Q: How does a binder grip a surface where aromatic rings and leucines lie among charges of both signs? That is the problem posed by this site on a Flavobterium lipoprotein, and the starting point is a 65-residue minibinder.

Target: MKNGILYFTFLILFSCGNQPYELRFDKYEDLKETTNPRIKGWFPNIINSDSYDLRSDSHLNICDFVKFSYSENQSYDSIFLKNPKVTVASFQQKIKENENLKPKWFPNSEEINLNDFEIVLADGFDVARKKSTKEIFCICNPYRFPIR

Starting binder: QEVDLTPEEERQIDEIAKELLRRLRKTGDKVESENLKALIKRQLRKLSPDEDDEEAFERFVKENQ

In silico complex, binder last:
Amino acid sequence: MKNGILYFTFLILFSCGNQPYELRFDKYEDLKETTNPRIKGWFPNIINSDSYDLRSDSHLNICDFVKFSYSENQSYDSIFLKNPKVTVASFQQKIKENENLKPKWFPNSEEINLNDFEIVLADGFDVARKKSTKEIFCICNPYRFPIR
Amino acid sequence: QEVDLTPEEERQIDEIAKELLRRLRKTGDKVESENLKALIKRQLRKLSPDEDDEEAFERFVKENQ
Repeated sequence: MKNGILYFTFLILFSCGNQPYELRFDKYEDLKETTNPRIKGWFPNIINSDSYDLRSDSHLNICDFVKFSYSENQSYDSIFLKNPKVTVASFQQKIKENENLKPKWFPNSEEINLNDFEIVLADGFDVARKKSTKEIFCICNPYRFPIR
Repeated sequence: QEVDLTPEEERQIDEIAKELLRRLRKTGDKVESENLKALIKRQLRKLSPDEDDEEAFERFVKENQ
């Protein structure tokens, strides 16, 4: 009886130890000027000064989610031209595999489609752009690599 | 906003980087290799944010031969 209780308590503690790191910046300048430079490791290195409403939800050893908006499609065109393509199916699969960790502000897998999204691999993230709304969504699972 | 990592969290990030390095050493695919390097560099930025990415990567590889 006592050994079973200790074992159960130990398992509960491990399960509770992986809370996400949640970060939010209203403007690019707020991210750039942050006093904690470690925060830059939670975002892809492609973010530029045209960007705003930036957010990150990181599950350190499992999955990272990023979202930000931008003002002009031109500001990100080169990223989507120069980087390797990721298929819609591959991006959808990565969302589905991490559905239990996904923040509400990140799209569901069924919202991703070829007509509205273009998707590339950049700075270790799968990076999806919805040009009509000028939004970028990034997902990274360090243990699962994208299939092109 | 502030991110203070606990020693356990730093160990977890380091463990992820080591696993990614093991996979990098096994892969023969060029695109996968570049992606694994980018992932390792991003993990190292969380641990040593003021270090140059290439320098941090080279140091990490030497430390984990």

A: It has to cover greasy patches while leaving polar groups with partners or water. Every structure and binding outcome here is predicted from models of the two proteins together, and none is measured.

Q: Binder Val31, in helix 2, only grazes target Leu121. Is binding better after Val31Gln, or not?

A: Not better; it is predicted to be about the same. The glutamine rests against target Pro84, apparently to little effect, so the starting binder remains the working design.

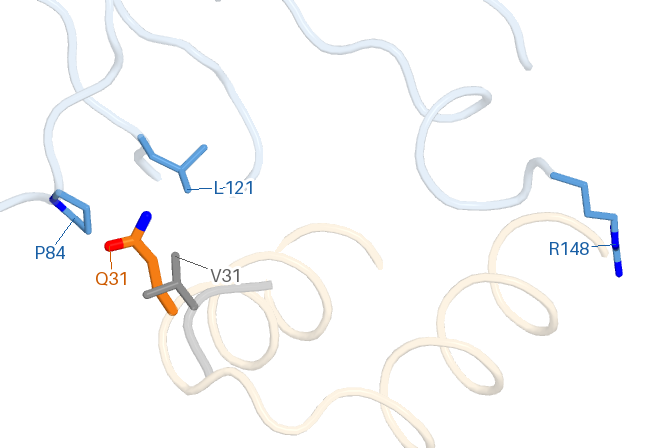
Val31Gln near target Pro84 and Leu121, with the old side chain gray, the new one orange and target residues blue. Throughout, dashed lines are the polar contacts of just the one model drawn; the discussion ignores those that don't recur across predictions.

Q: In helix 2, Asn35 touches target Leu121. Binder Arg42 forms a salt bridge with target Asp64, hydrogen-bonds to the Gly41 backbone and contacts Phe125 and Cys140. Is Asn35Leu with Arg42His deleterious to binding?

A: Yes, deleterious, according to the prediction. Leu35 adds target Phe145, while His42 keeps the hydrogen bond but loses target Asp64 and Cys140. A shorter, mostly uncharged histidine may replace arginine poorly, though neither substitution is tested alone.

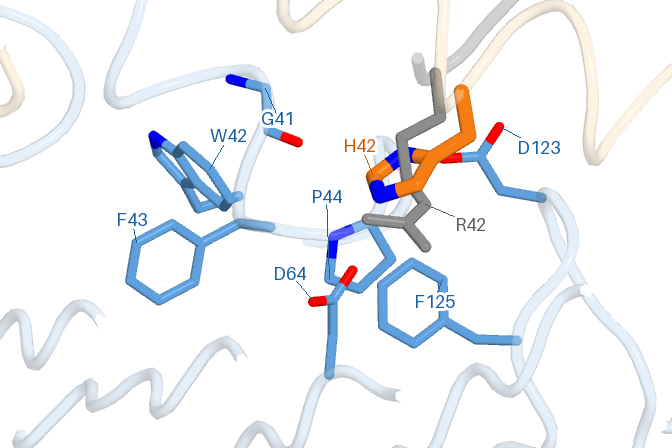
Arg42His with target Gly41, Asp64 and Phe125.

Q: Lys46, in helix 2, lies against target Gly41 and Trp42 and pairs with Asp64. Tell me whether Lys46Ala affects binding.

A: It seems to: predicted binding weakens. Alanine loses those contacts and merely brushes target Arg38, while binder Gln1 stops resting on target Arg24. A methyl group is probably too short to reach across.

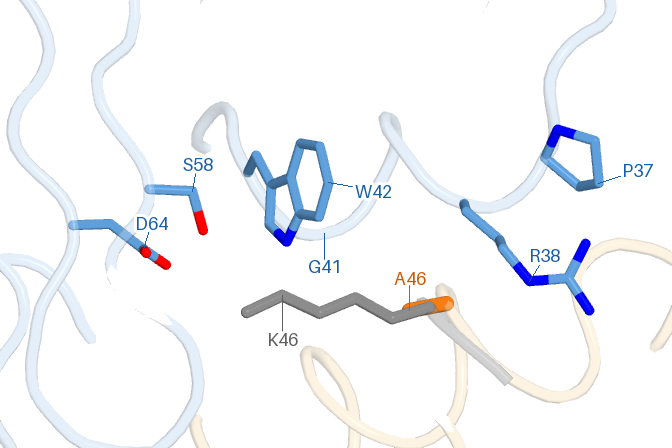
Lys46Ala with target Gly41, Trp42 and Asp64.

Q: Its neighbor Leu47 hardly reaches target Arg38. If we make Leu47Tyr, do we lose affinity?

A: Yes, predicted affinity falls. Tyrosine makes the same glancing contact, so the interface offers no clear explanation.

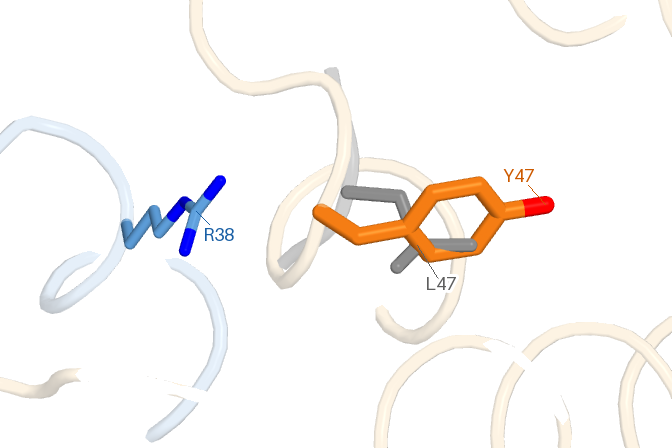
Leu47Tyr beside target Arg38.

Q: Leu5, in the binder's opening loop, nestles against target Tyr21, Arg38 and Trp42. I'm thinking about Leu5Ala, along with Leu47Met at that glancing position. Worth it?

A: Probably not; binding is predicted to fall. Ala5 only skims target Arg38 and Leu60, Met47 has no lasting contact, and binder Gln1 lets go of target Leu23 and Arg24. Less hydrophobic bulk may loosen the loop, but Leu47Met could share the blame.

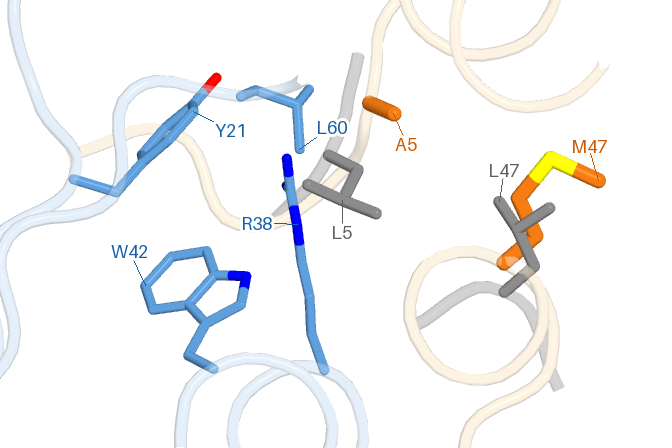
Leu5Ala and Leu47Met with target Tyr21, Arg38, Trp42 and Leu60.

Q: Leu36, in helix 2, touches target Phe145, and binder Lys46 has its hold on target Gly41, Trp42 and Asp64. Is binding better after Leu36Phe with Lys46Glu, or not?

A: No, it's predicted to be worse. Phe36 finds no stable partner, Glu46 is left with a backbone hydrogen bond to target Arg38, and binder Gln1 again detaches. Repulsion between glutamate and target Asp64 is plausible, though the two substitutions cannot be separated.

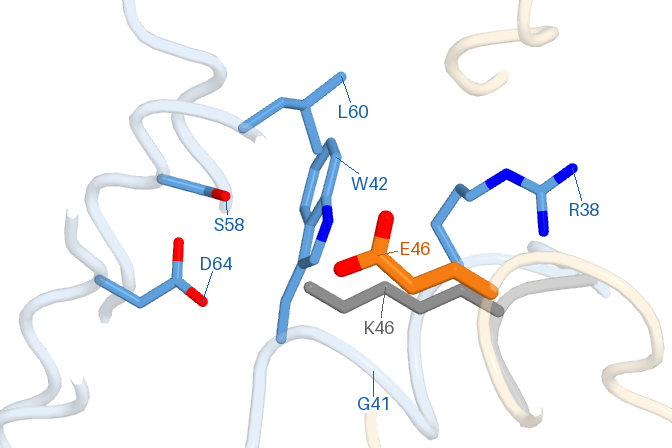
Lys46Glu with target Arg38, Trp42 and Asp64.

Q: Back to Leu5, against target Tyr21, Arg38 and Trp42. Is Leu5Met deleterious?

A: No, it is predicted to be neutral. Methionine keeps target Arg38 and Trp42 but loses Tyr21. Elsewhere, binder Arg23 hydrogen-bonds to the backbone of target Pro142, and binder Leu39 meets target Tyr143. Another sizeable hydrophobic residue seems acceptable, but the working design keeps leucine.

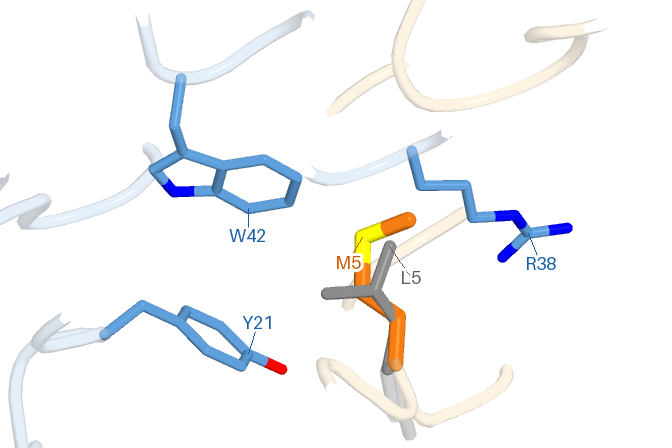
Leu5Met with target Tyr21, Arg38 and Trp42.

Q: Tell me whether Lys46Met affects binding, given the lysine's contacts with target Gly41, Trp42 and Asp64.

A: It doesn't appear to in the model. Methionine retains only target Gly41, while binder Val3 loses target Leu23 and binder Leu5 loses target Trp42. Since alanine does harm here, a long side chain may matter more than the salt bridge. The working design is unchanged.

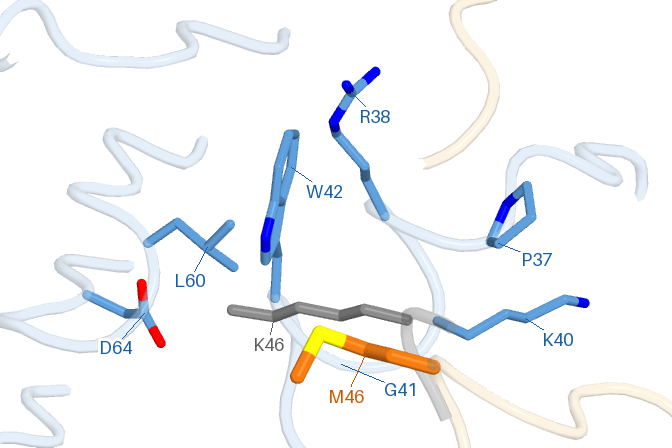
Lys46Met with target Gly41, Trp42 and Asp64.

Q: In helix 1, Glu9 touches target Tyr21 and Leu60 and hydrogen-bonds to that tyrosine, while binder Glu19 has no consistent contact. If we make Glu9Asp and Glu19Arg, do we lose affinity?

A: No, predicted affinity is kept. Asp9 preserves the hydrogen bond and the leucine contact but no longer lies against the tyrosine, and Arg19 reaches target Phe145. The effects may be small or may cancel, and neither substitution is carried forward.

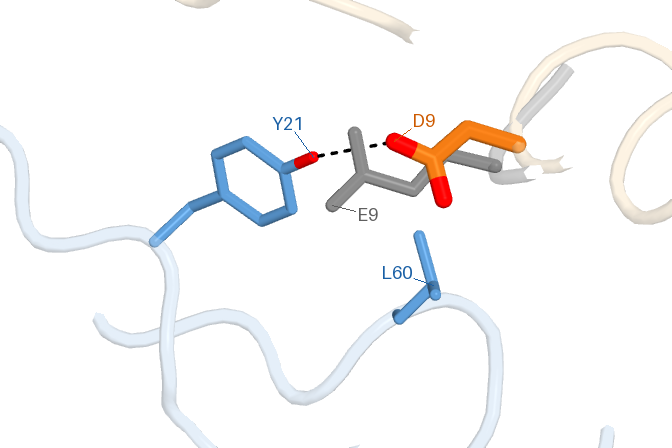
Glu9Asp with target Tyr21 and Leu60.

Q: Asp50, in the loop after helix 2, just brushes target Pro37. Is Asp50Pro worth it?

A: Probably, yes. A gain in binding is predicted. The new proline settles against target Pro37, likely offering a better nonpolar match and perhaps stiffening the loop. This variant becomes the working design.

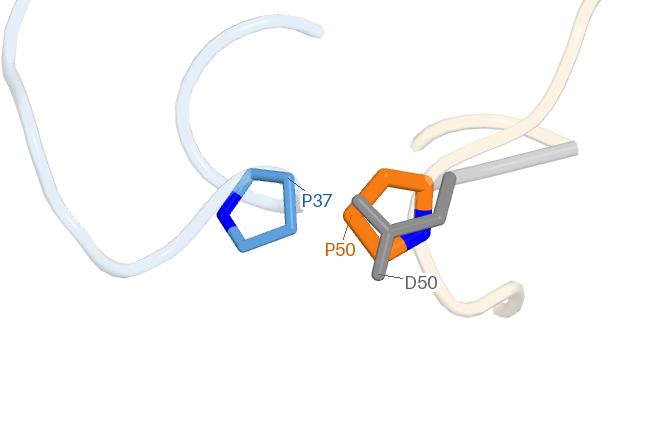
Asp50Pro beside target Pro37.

Q: Pro50 now sits on target Pro37, and Arg23, in binder helix 1, grazes target Phe145. Is binding better after Arg23Asp with Pro50Phe, or not?

A: No, it's predicted to be far worse. The binder cannot be placed reliably on the target, so there are no new contacts to interpret. The charge reversal, the loss of proline or both could be responsible.

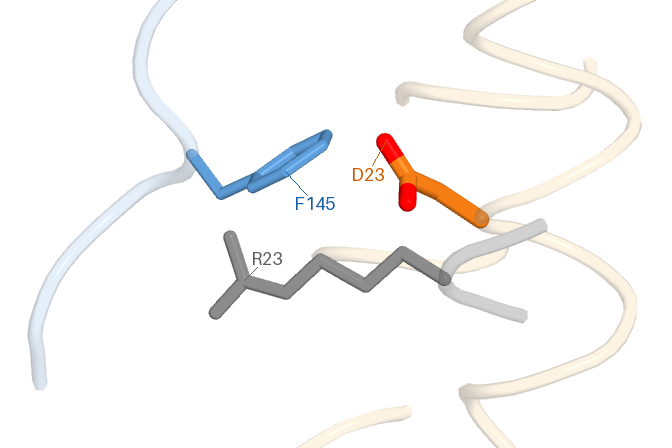
Arg23Asp near target Phe145, with the variant laid onto the earlier design's pose.

Q: Ile16, in helix 1, contacts target Asn61 and Tyr143. Is Ile16Val deleterious to binding?

A: No; it is predicted to be advantageous. Valine keeps both partners, and binder Val3 picks up contact with target Ile39 and a backbone hydrogen bond to target Asn36. The smaller side chain may let the binder seat more comfortably. Val16 joins the working design.

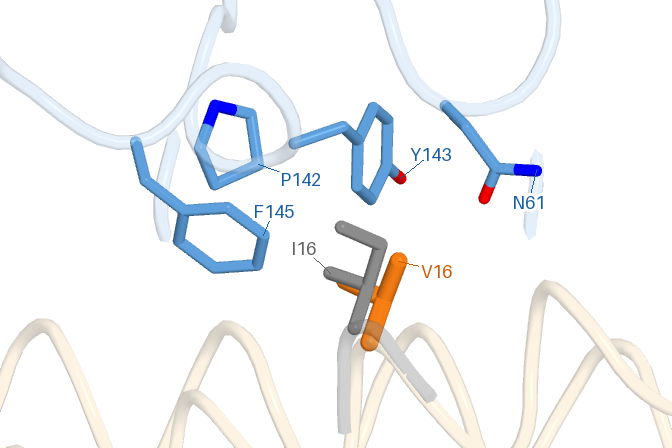
Ile16Val with target Asn61 and Tyr143.

Q: Binder Glu9 still touches target Leu60 and hydrogen-bonds to Tyr21. Tell me whether Glu9Phe affects binding.

A: It seems to: predicted binding weakens greatly. The ring contacts target Tyr21, Trp42 and Leu60 but cannot make the hydrogen bond. The tolerated aspartate variant keeps that bond, suggesting that it is worth more than extra hydrophobic contact.

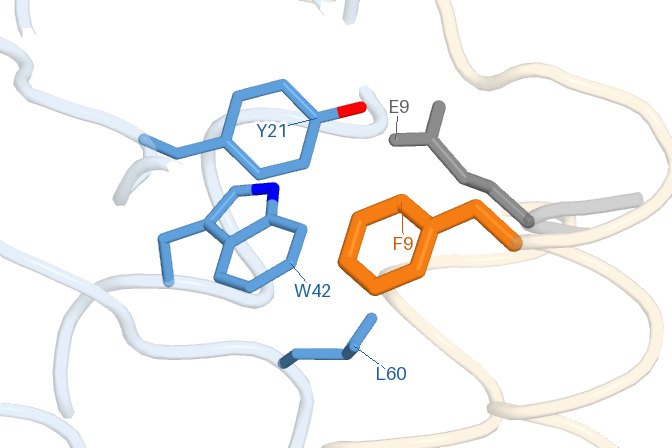
Glu9Phe with target Tyr21, Trp42 and Leu60.

Q: Leu20, in helix 1, lightly touches target Pro142 in the working design. If we make Leu20Ala, do we lose affinity?

A: Yes, computed affinity falls. Alanine has no persistent contact, binder Val3 loses target Asn36 and Ile39, and binder Leu39 leaves target Gly124. Bulk here may help position the rest of the binder.

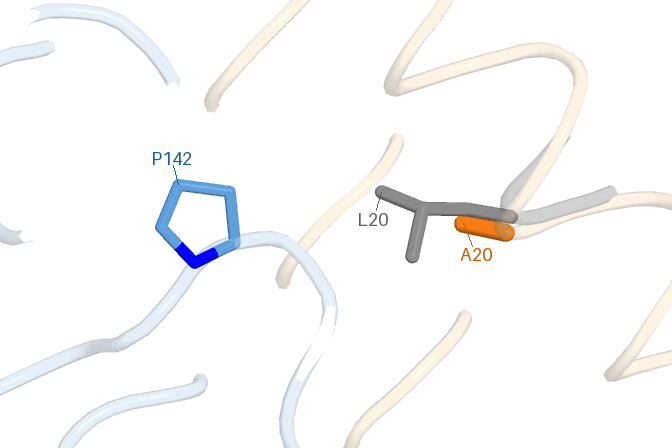
Leu20Ala near target Pro142.

Q: Ile13, in helix 1, leans on target Leu60. I'm thinking about Ile13Trp. Worth it?

A: Probably not; binding is predicted to fall sharply. Tryptophan keeps target Leu60 and adds Trp42, but binder Val3, Leu5 and Glu9 lose their packing against target Ile39, Trp42 and Tyr21, respectively. The large ring probably crowds out its neighbors.

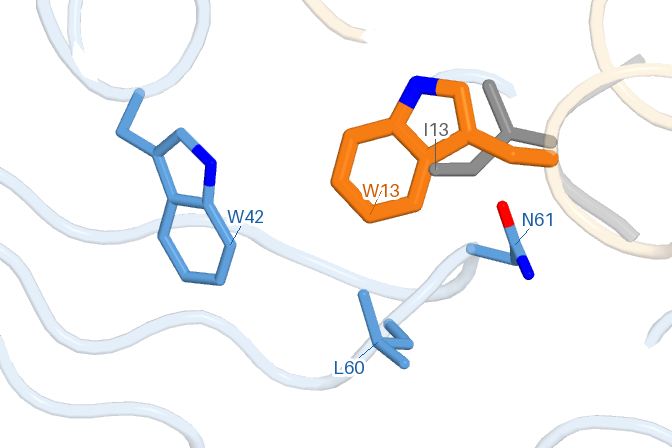
Ile13Trp with target Trp42, Leu60 and Asn61, the old binder laid onto the new pose.

Q: Glu10, in helix 1, forms a salt bridge with target Arg38. Is binding better after Glu10Gln, or not?

A: Not better; essentially no change is expected. Glutamine scarcely meets the arginine, and binder Val3 loses target Ile39. The salt bridge seems to add little, perhaps because water competes for both charges. The working design keeps Glu10.

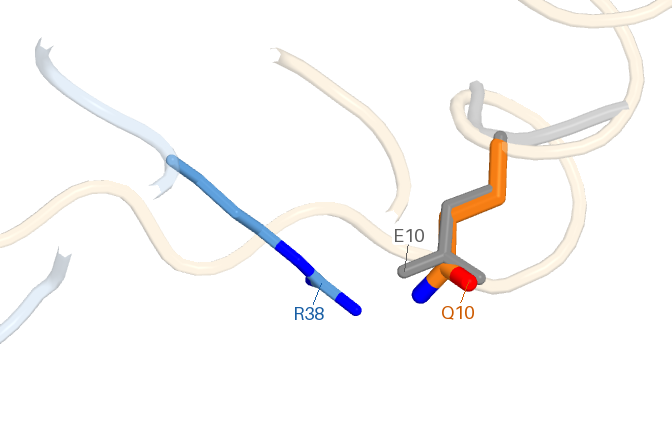
Glu10Gln beside target Arg38.

Q: Binder Leu20 skims target Pro142, and binder Lys46 engages target Gly41, Trp42 and Asp64. Is Leu20Tyr with Lys46Arg deleterious?

A: No; the pair is predicted to be advantageous. Tyr20 rests more fully on target Pro142. Arg46 keeps the lysine's contacts, hydrogen-bonds to the backbone of target Gly41 and uses its own backbone to bond with target Arg38, although binder Val16 loses target Tyr143. The broad ring and the guanidinium's extra hydrogen-bond donors could each help, so neither gets sole credit. Both enter the working design.

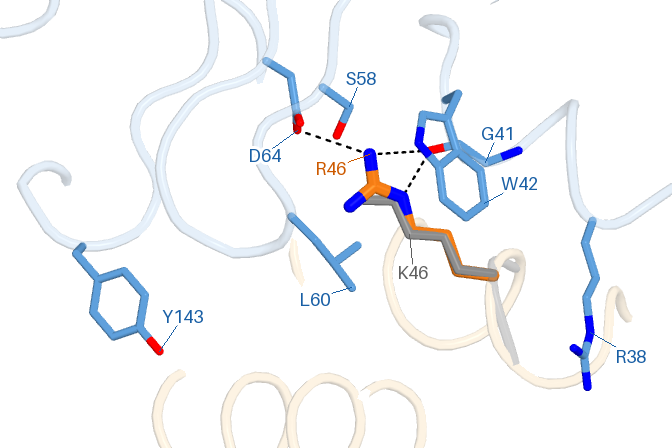
Lys46Arg with target Arg38, Gly41, Trp42 and Asp64.

Q: Binder Glu10 pairs with target Arg38, and Leu39, in helix 2, covers target Gly124. If we make Glu10Lys and Leu39Asn, do we lose affinity?

A: Yes, modelled affinity falls. Lys10 puts a positive charge near target Arg38, while Asn39 still touches the glycine. Binder Val3, Arg42 and Gln43 lose hydrogen bonds to target Asn36, Gly41 and Asn61, respectively. Charge repulsion, a polar group replacing a greasy one, or both may explain it.

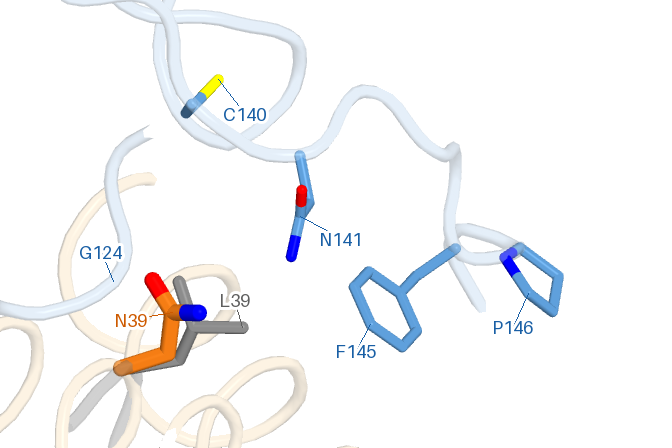
Leu39Asn with target Gly124, Cys140 and Phe145.

Q: Which design comes out best overall?

A: The one carrying Ile16Val, Leu20Tyr, Lys46Arg and Asp50Pro. It is predicted to bind far better than the start, with a confidently modelled interface.

Its sequence: QEVDLTPEEERQIDEVAKEYLRRLRKTGDKVESENLKALIKRQLRRLSPPEDDEEAFERFVKENQ

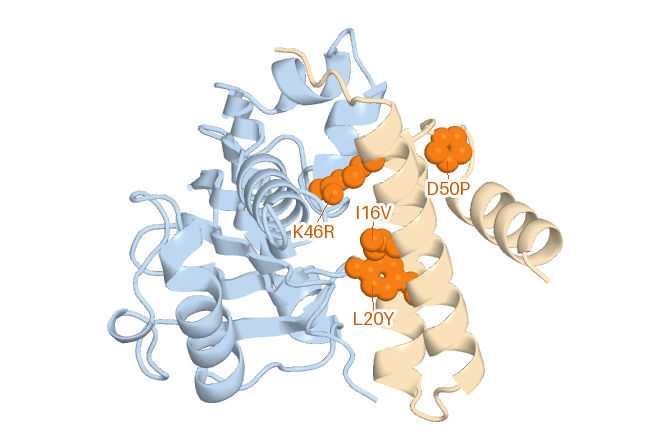
The final complex, with the target pale blue, the binder pale orange and side chains that differ from the start as orange spheres.

Q: So what does this target want from a binder?

A: Around target Tyr21, Trp42 and Leu60, the predictions favor moderately sized hydrophobic residues, as in binder Val3, Leu5 and Ile13, plus a hydrogen-bond acceptor at position 9. They prefer valine to isoleucine at binder position 16, a bulky residue at 20, and proline at 50 against target Pro37. Facing target Gly41 and Asp64, they favor long side chains at binder positions 42 and 46, both arginine in the best design.

They argue against phenylalanine at binder position 9, tryptophan at 13, tyrosine at 47 and alanine at 20 or 46. Less certainly, because the evidence comes from paired substitutions, they disfavor a positive charge beside target Arg38 or a negative one beside target Asp64.